Engineer: The target is a predicted HicB-family nuclease of the RNase H fold from Ruminococcus, possibly just one domain.

Target sequence: MAKYAYPAIFKAEKSGYSVSFPDISGCFTQGDTLEEAKDNSKDALCLMLYDIEEKGEAIPEVSKLKEIQAKCKDIACIINCDTSEYRSHFKKLGLH

Starting nanobody, numbered sequentially: EVQLVESGGGLVQAGGSLRLSCVASGITFGLLYMAWYRQPPGNERDWVATIGIRRISYADSVKGRFTVSRDNAKNTLYLQMNSLEPEDTATYYCWDLLHQIWGQGTLVTVSS

Predicted structure:
Amino acid sequence: MAKYAYPAIFKAEKSGYSVSFPDISGCFTQGDTLEEAKDNSKDALCLMLYDIEEKGEAIPEVSKLKEIQAKCKDIACIINCDTSEYRSHFKKLGLH
Amino acid sequence: EVQLVESGGGLVQAGGSLRLSCVASGITFGLLYMAWYRQPPGNERDWVATIGIRRISYADSVKGRFTVSRDNAKNTLYLQMNSLEPEDTATYYCWDLLHQIWGQGTLVTVSS
């Protein structure tokens, strides 16, 4: 189970966007543009899910995008993550 | 237990440079996804820069002037600040996504 999809909320700020994941506590990021924020959120989501996998903890349940979008006027969209793919980047940082 | 401690803040004249450090202790994985934020006096905390696994990104207001980097051998995150402006005056915080912790902050004051 290395592929995931979670809804994220993109709030426009004075400069750029802030991103939060309703289902992943503490998973926040930002970007200067919507596209940058989406890309950063993929890394943030993947890192948090990787950590949950490594600890053997339960994968959080996924909220429905329509329900999230109905609660706010901010942009909401699904962010996909493949933790198997993400692990390959650890070699580039010299980490184990 | 993971802790973050910022240092390197101080008073600098406009046009000057400073380098901030954020030393992490209790880290077993290295610095994977970290960010700098700043809080100007009397204002909300603003995002400055993020350094993740794949990429580095900057707020538009600091692009070309600020550079973030990390040294995982020293468990240290850096923020090199050049061409400083009075509007850069703020308390600067580092943040670690994985451990969901903030540092205590270091004050930067840029005088004209």

Analyst: Every structure and binding outcome here is predicted, not measured.

Engineer: The first design replaces F to S at position 29 in CDR1 and Q to N at position 100 in CDR3. F29 grazes target L95; Q100 contacts target G26 and hydrogen-bonds to the S25 backbone. Does the pair weaken binding?

Analyst: Yes, predicted binding falls sharply. No reliable pose emerges, and neither replacement can be singled out.

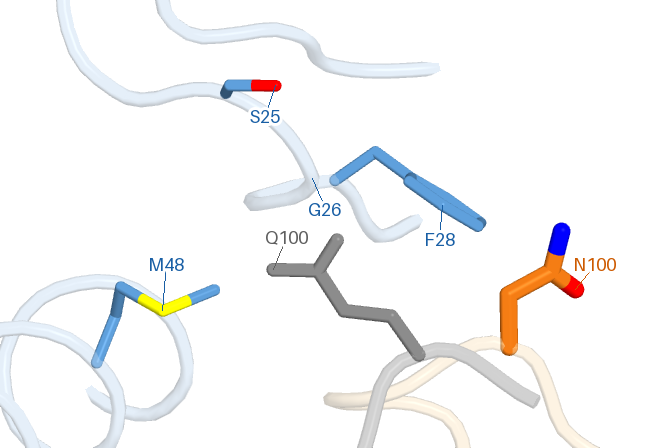
Q to N at position 100 near target S25 and G26, with the old side chain gray, the new one orange and target residues blue. The close-ups each come from a single predicted structure, whose polar contacts are dashed; some don't hold up in repeat predictions, and the text doesn't count them.

Engineer: Does R to H at position 55 in CDR2 improve or spoil binding? The arginine forms salt bridges with target E36 and D39 and hydrogen-bonds to N40.

Analyst: Neither, in the prediction, so the baseline stays. Histidine keeps the D39 contact and N40 bond without the salt bridges, suggesting that charge is dispensable here.

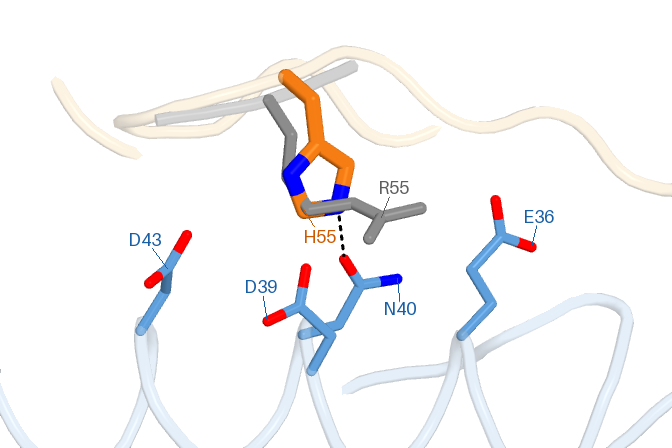
R to H at position 55, beside target E36, D39 and N40.

Engineer: Any binding penalty from S to G at position 57? This CDR2 serine touches target E36 and hydrogen-bonds to N40.

Analyst: Yes, a predicted penalty. Glycine makes no lasting contact, so the serine's hydroxyl probably helps.

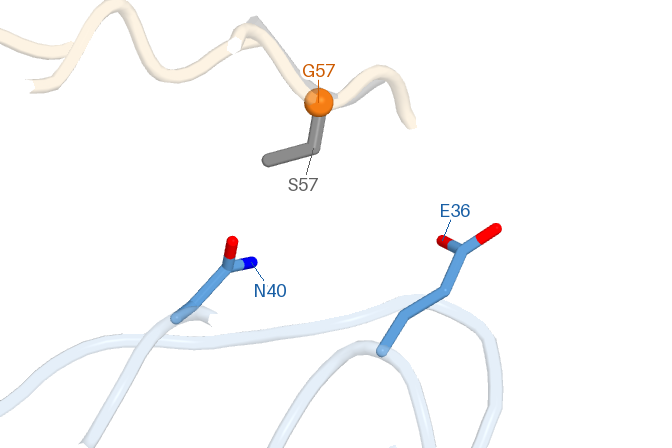
S to G at position 57, beside target E36 and N40.

Engineer: Does Y to N at position 33, with Q to N at position 100, weaken binding? CDR1's Y33 lies against target D43, A44 and L47 and hydrogen-bonds to T29 and the N40 backbone; Q100 meets target S25 and G26.

Analyst: Yes, greatly, in the model, with no dependable pose. Both unplaced designs share N100, which makes it a suspect without isolating it.

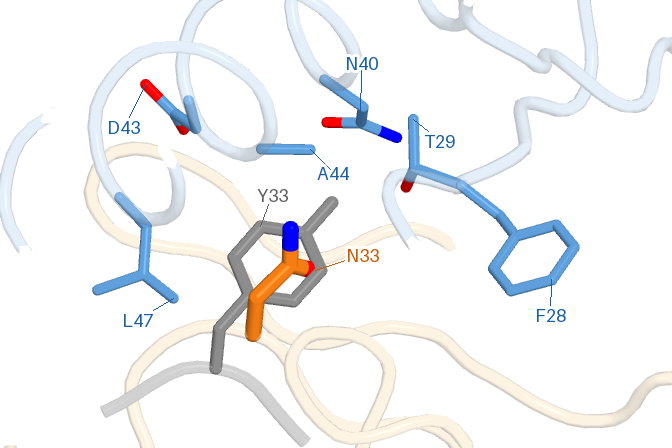
Y to N at position 33, near target T29, N40, D43 and A44.

Engineer: Do R to P at position 55 and L to F at position 97 help or hurt? R55 reaches target E36, D39 and N40; CDR3's L97 rests on target A44 and M48.

Analyst: They are predicted to hurt badly, leaving the pose uncertain. Proline could distort CDR2, or phenylalanine could crowd the target's helix.

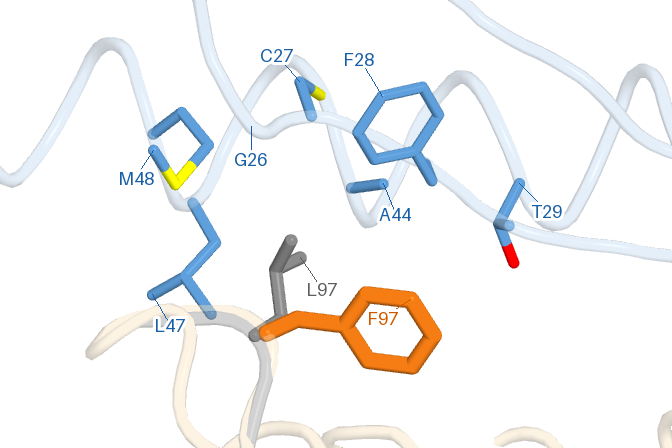
L to F at position 97, overlaid on the baseline pose near target A44 and M48.

Engineer: Any penalty from L to F at both positions 32 and 97? CDR1's L32 touches target L47 and L95, and L97 touches target A44 and M48.

Analyst: Yes, a large predicted one, again without a trustworthy pose. F97 recurs, though always with another replacement.

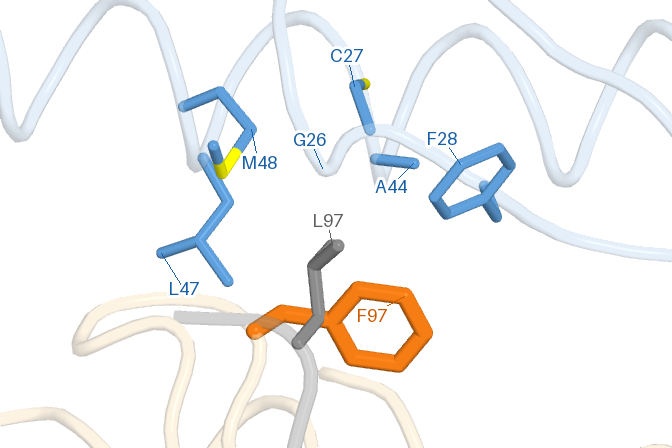
L to F at position 97, near target A44, L47 and M48.

Engineer: Does L to F at position 32, with R to F at position 54, weaken binding? L32 meets target L47 and L95; CDR2's R54 touches target H89 and forms salt bridges with D39 and D43.

Analyst: No, the pair strengthens predicted binding and becomes the baseline. F32 adds target Y50, Y86 and F90, while F54 lies against target K42, D43, C46, E85, Y86 and H89. The backbone at binder positions 53 to 55 now hydrogen-bonds to target D43. Aromatic packing between the target's helices plausibly outweighs the lost salt bridges, though the credit is shared.

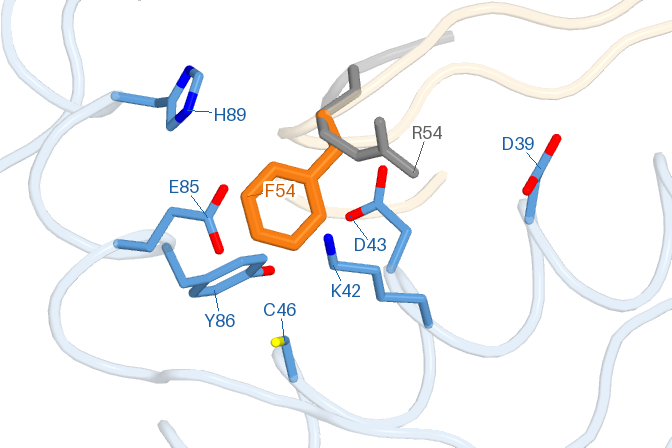
R to F at position 54, among target K42, D43, Y86 and H89.

Engineer: Is L to I at position 97 a gain or a loss? The leucine now sits on target A44 and L47.

Analyst: A large predicted loss. Isoleucine keeps target A44 but trades L47 for C27. Branching nearer the backbone may fit poorly, so shape seems to matter as well as hydrophobicity.

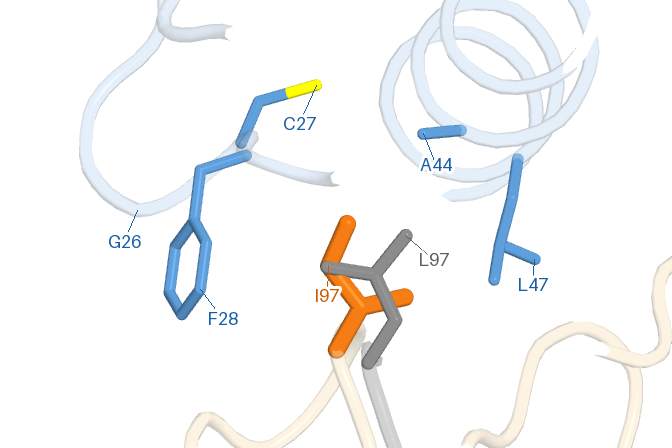
L to I at position 97, near target C27, A44 and L47.

Engineer: Any penalty from F to K at position 54 plus L to W at position 97? F54's contacts include target D43, Y86 and H89; L97's are target A44 and L47.

Analyst: Yes, a heavy one is predicted, with no convincing pose. Losing one ring or squeezing in the other could explain it.

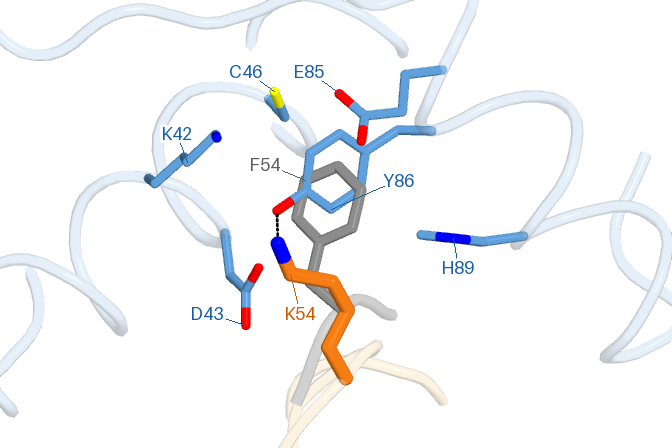
F to K at position 54, near target D43, Y86 and H89.

Engineer: Do G to D at position 52 and I to L at position 53, both in CDR2, weaken binding? G52 brushes target D43; I53 bonds to it through the backbone and touches target Y86, H89, F90 and L93.

Analyst: Yes, severely, in the prediction, and the pose is unresolved. Aspartate might repel target D43, but the leucine could contribute too.

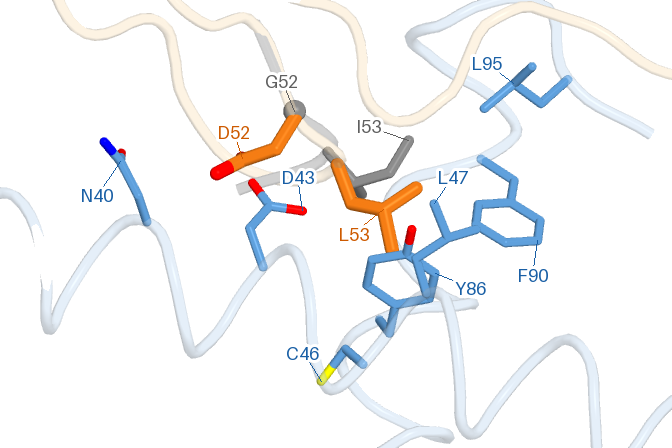
G to D at position 52 and I to L at position 53, overlaid on the baseline pose near target D43, Y86 and F90.

Engineer: Does G to A at position 52 alone improve or spoil things? Glycine only skims target D43.

Analyst: It badly spoils predicted binding. Alanine also skims that residue, but I53 loses its backbone bond there, and F32 leaves target Y50 and Y86 while gaining L93. Even a methyl group apparently shifts the loops.

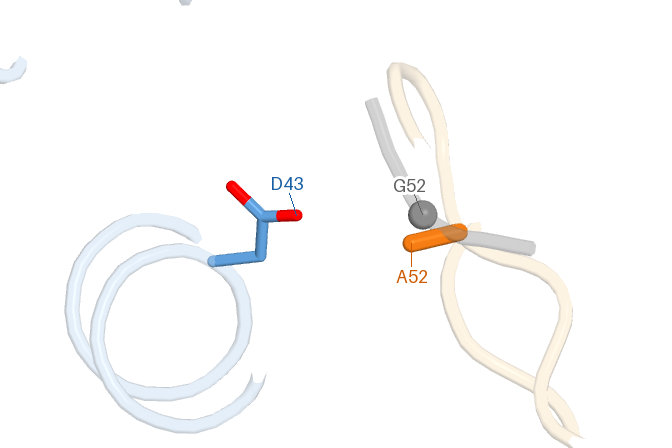
G to A at position 52, beside target D43.

Engineer: Any penalty from F to N at position 32? The ring contacts target L47, Y50, Y86, F90 and L95.

Analyst: Yes, predicted binding drops. Asparagine retains only target L47, and is probably too small and polar for this hydrophobic patch.

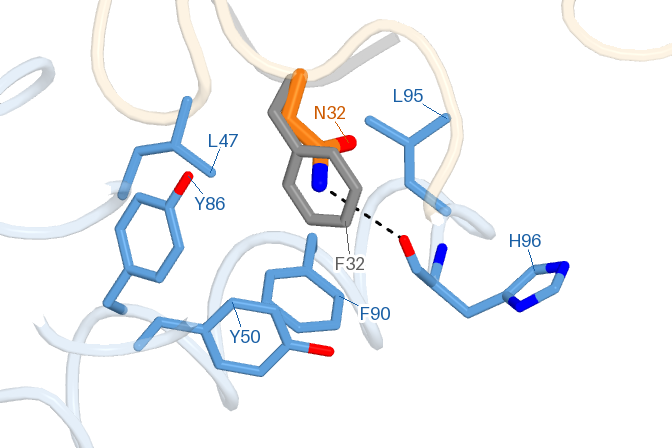
F to N at position 32, near target L47, Y50, Y86 and F90.

Engineer: Does L to W at position 98 weaken binding? This CDR3 leucine leans on target L47 and D51.

Analyst: Yes, greatly, as modelled. Tryptophan swaps target D51 for Y50, while F32 loses target Y50 and Y86, and F54 loses target K42. The bulky ring may displace F32.

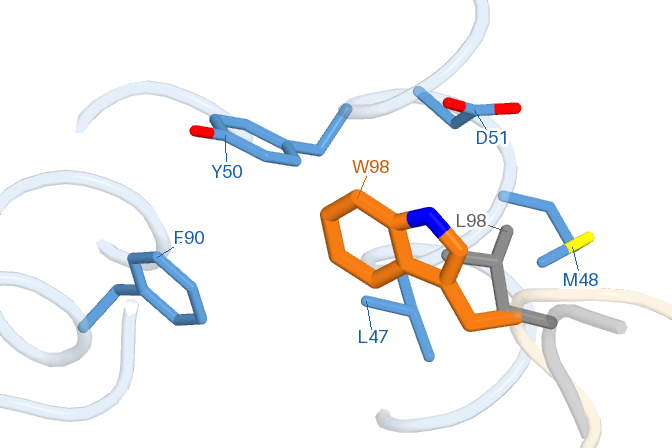
L to W at position 98, near target L47, Y50 and D51.

Engineer: Does I to D at position 53 help or hurt? Isoleucine nestles against target Y86, H89, F90 and L93.

Analyst: It is expected to hurt badly, and no pose is credible. Burying a charge against that largely nonpolar surface is probably costly.

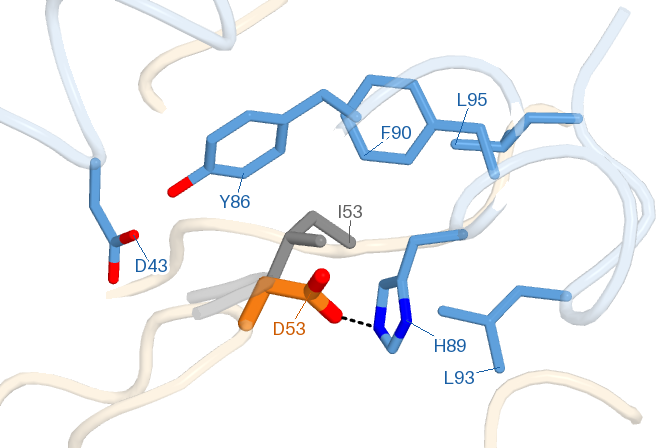
I to D at position 53, near target Y86, H89, F90 and L93.

Engineer: Any penalty from F to I at position 29 with R to T at position 55? F29 grazes target L95; R55 has a salt bridge to target D39 and hydrogen bonds to N40 and D43.

Analyst: None; it's a predicted bonus, and both enter the baseline. I29 still just grazes target L95. T55 drops the salt bridge but keeps the hydrogen bonds and adds another to target D43. That could explain the gain, although neither replacement is isolated.

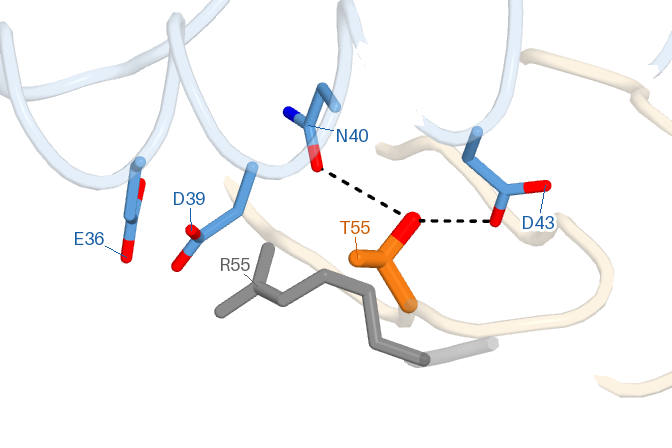
R to T at position 55, beside target D39, N40 and D43.

Engineer: Do F to M at position 32 and S to R at position 57 weaken binding? F32 covers the patch around target L47 and Y86; S57 hydrogen-bonds to target N40.

Analyst: Yes, predicted binding plunges. Methionine keeps the ring's partners and R57 gains a salt bridge to target D39, but T55 loses its D39 contact and N40 bond. Arginine may crowd it out, or methionine may pack less well.

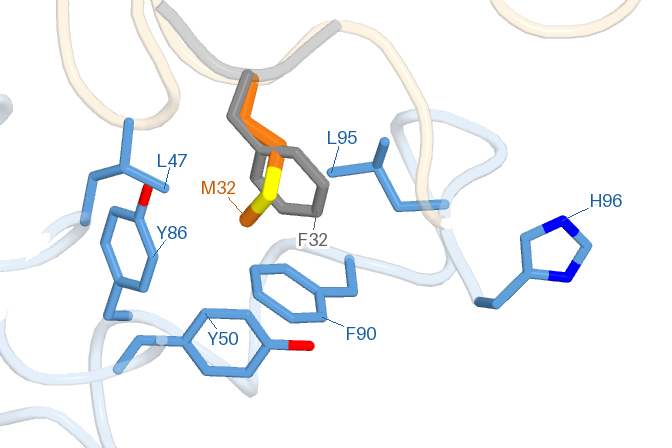
F to M at position 32, among target L47, Y50, Y86 and F90.

Engineer: Is I to R at position 53 a gain or a loss? The isoleucine still meets target Y86, H89, F90 and L93.

Analyst: A large predicted loss, with no settled pose. Like aspartate, arginine brings charge to a site that seems to prefer hydrocarbon.

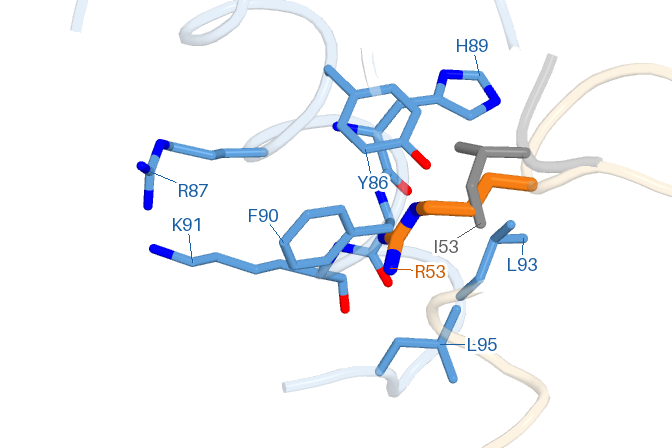
I to R at position 53, overlaid on the baseline pose near target Y86, H89, F90 and L93.

Engineer: Any penalty from G to S at position 52 plus F to M at position 54? G52 brushes target D43; F54's partners include target K42, D43, Y86 and H89.

Analyst: Yes, a steep predicted one. Serine hydrogen-bonds to target D43, but methionine keeps only target D43, Y86 and H89. As with alanine at 52, I53's backbone bond disappears and F32 leaves target Y50 and Y86. That implicates position 52 without clearing methionine.

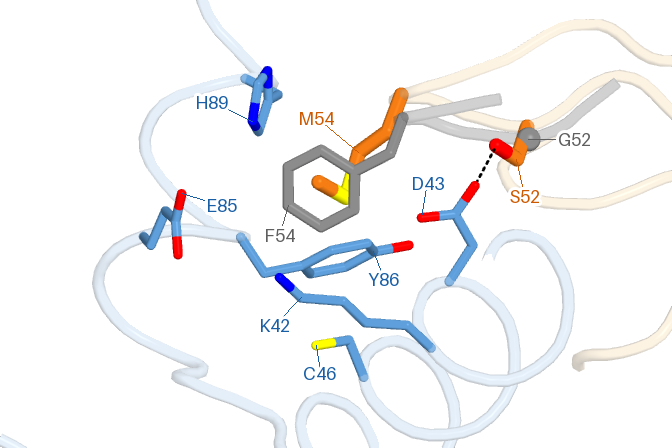
G to S at position 52 and F to M at position 54, near target D43, Y86 and H89.

Engineer: Does Y to N at position 33 alone weaken binding? The tyrosine touches target D43 and A44 and hydrogen-bonds to T29 and the N40 backbone.

Analyst: No, it strengthens predicted binding and is kept. Asparagine scarcely reaches target D43, A44 and L47, so its own contacts don't explain this. The binder may settle differently: T55 now leans on target N40, framework K63 on target D32, and framework N72 hydrogen-bonds to the target's L93 backbone. The earlier loss with N33 may reflect N100 or the different baseline.

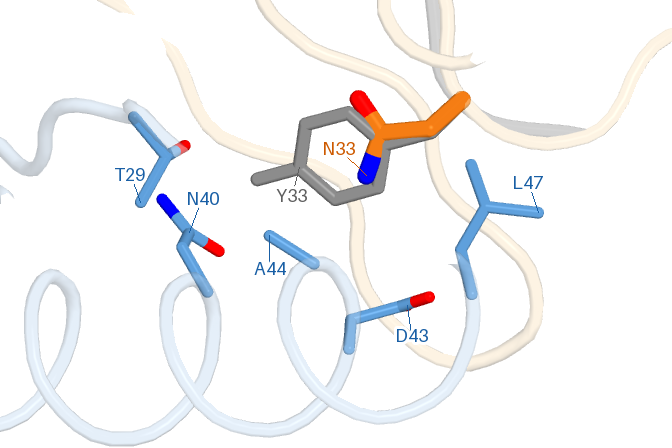
Y to N at position 33, near target D43, A44 and L47.

Engineer: Which design is best overall?

Analyst: This one, carrying I29, F32, N33, F54 and T55. Its predicted binding is far better than the start's, with a confidently modelled interface.

Final sequence: EVQLVESGGGLVQAGGSLRLSCVASGITIGLFNMAWYRQPPGNERDWVATIGIFTISYADSVKGRFTVSRDNAKNTLYLQMNSLEPEDTATYYCWDLLHQIWGQGTLVTVSS

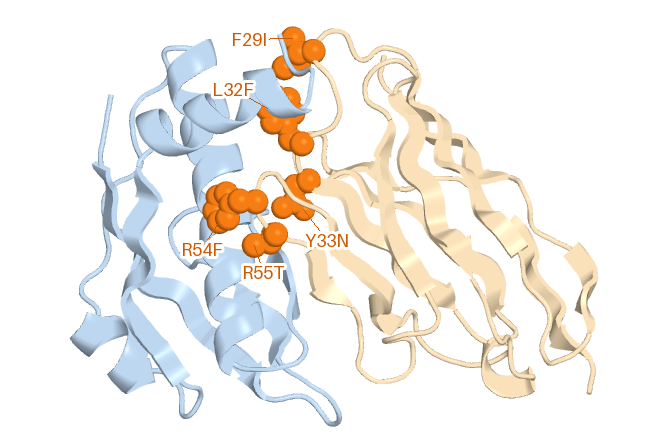
The final complex, with the target pale blue, the binder pale orange and side chains that differ from the start as orange spheres.

Engineer: What does this target want from a binder?

Analyst: The predictions favor hydrophobic packing on its helices: aromatic rings at binder positions 32 and 54, with isoleucine at 53, covering target L47, Y50, Y86, H89 and F90. They favor glycine at 52, apparently letting the CDR2 backbone bond to target D43, and small polar residues at 55 and 57 for target D43 and N40. Leucines suit 97 and 98, over target A44, L47 and D51, and asparagine outdoes tyrosine at 33 in this setting. Framework W47 and K63 add contacts around target D32, though neither is varied.

The predictions argue against side chains at 52, charge at 53, a small polar residue at 32, reshaping 97 or enlarging 98. Shortening Q100 remains suspect, and salt bridges to target E36 and D39 from CDR2 appear expendable, despite that surface's acidity.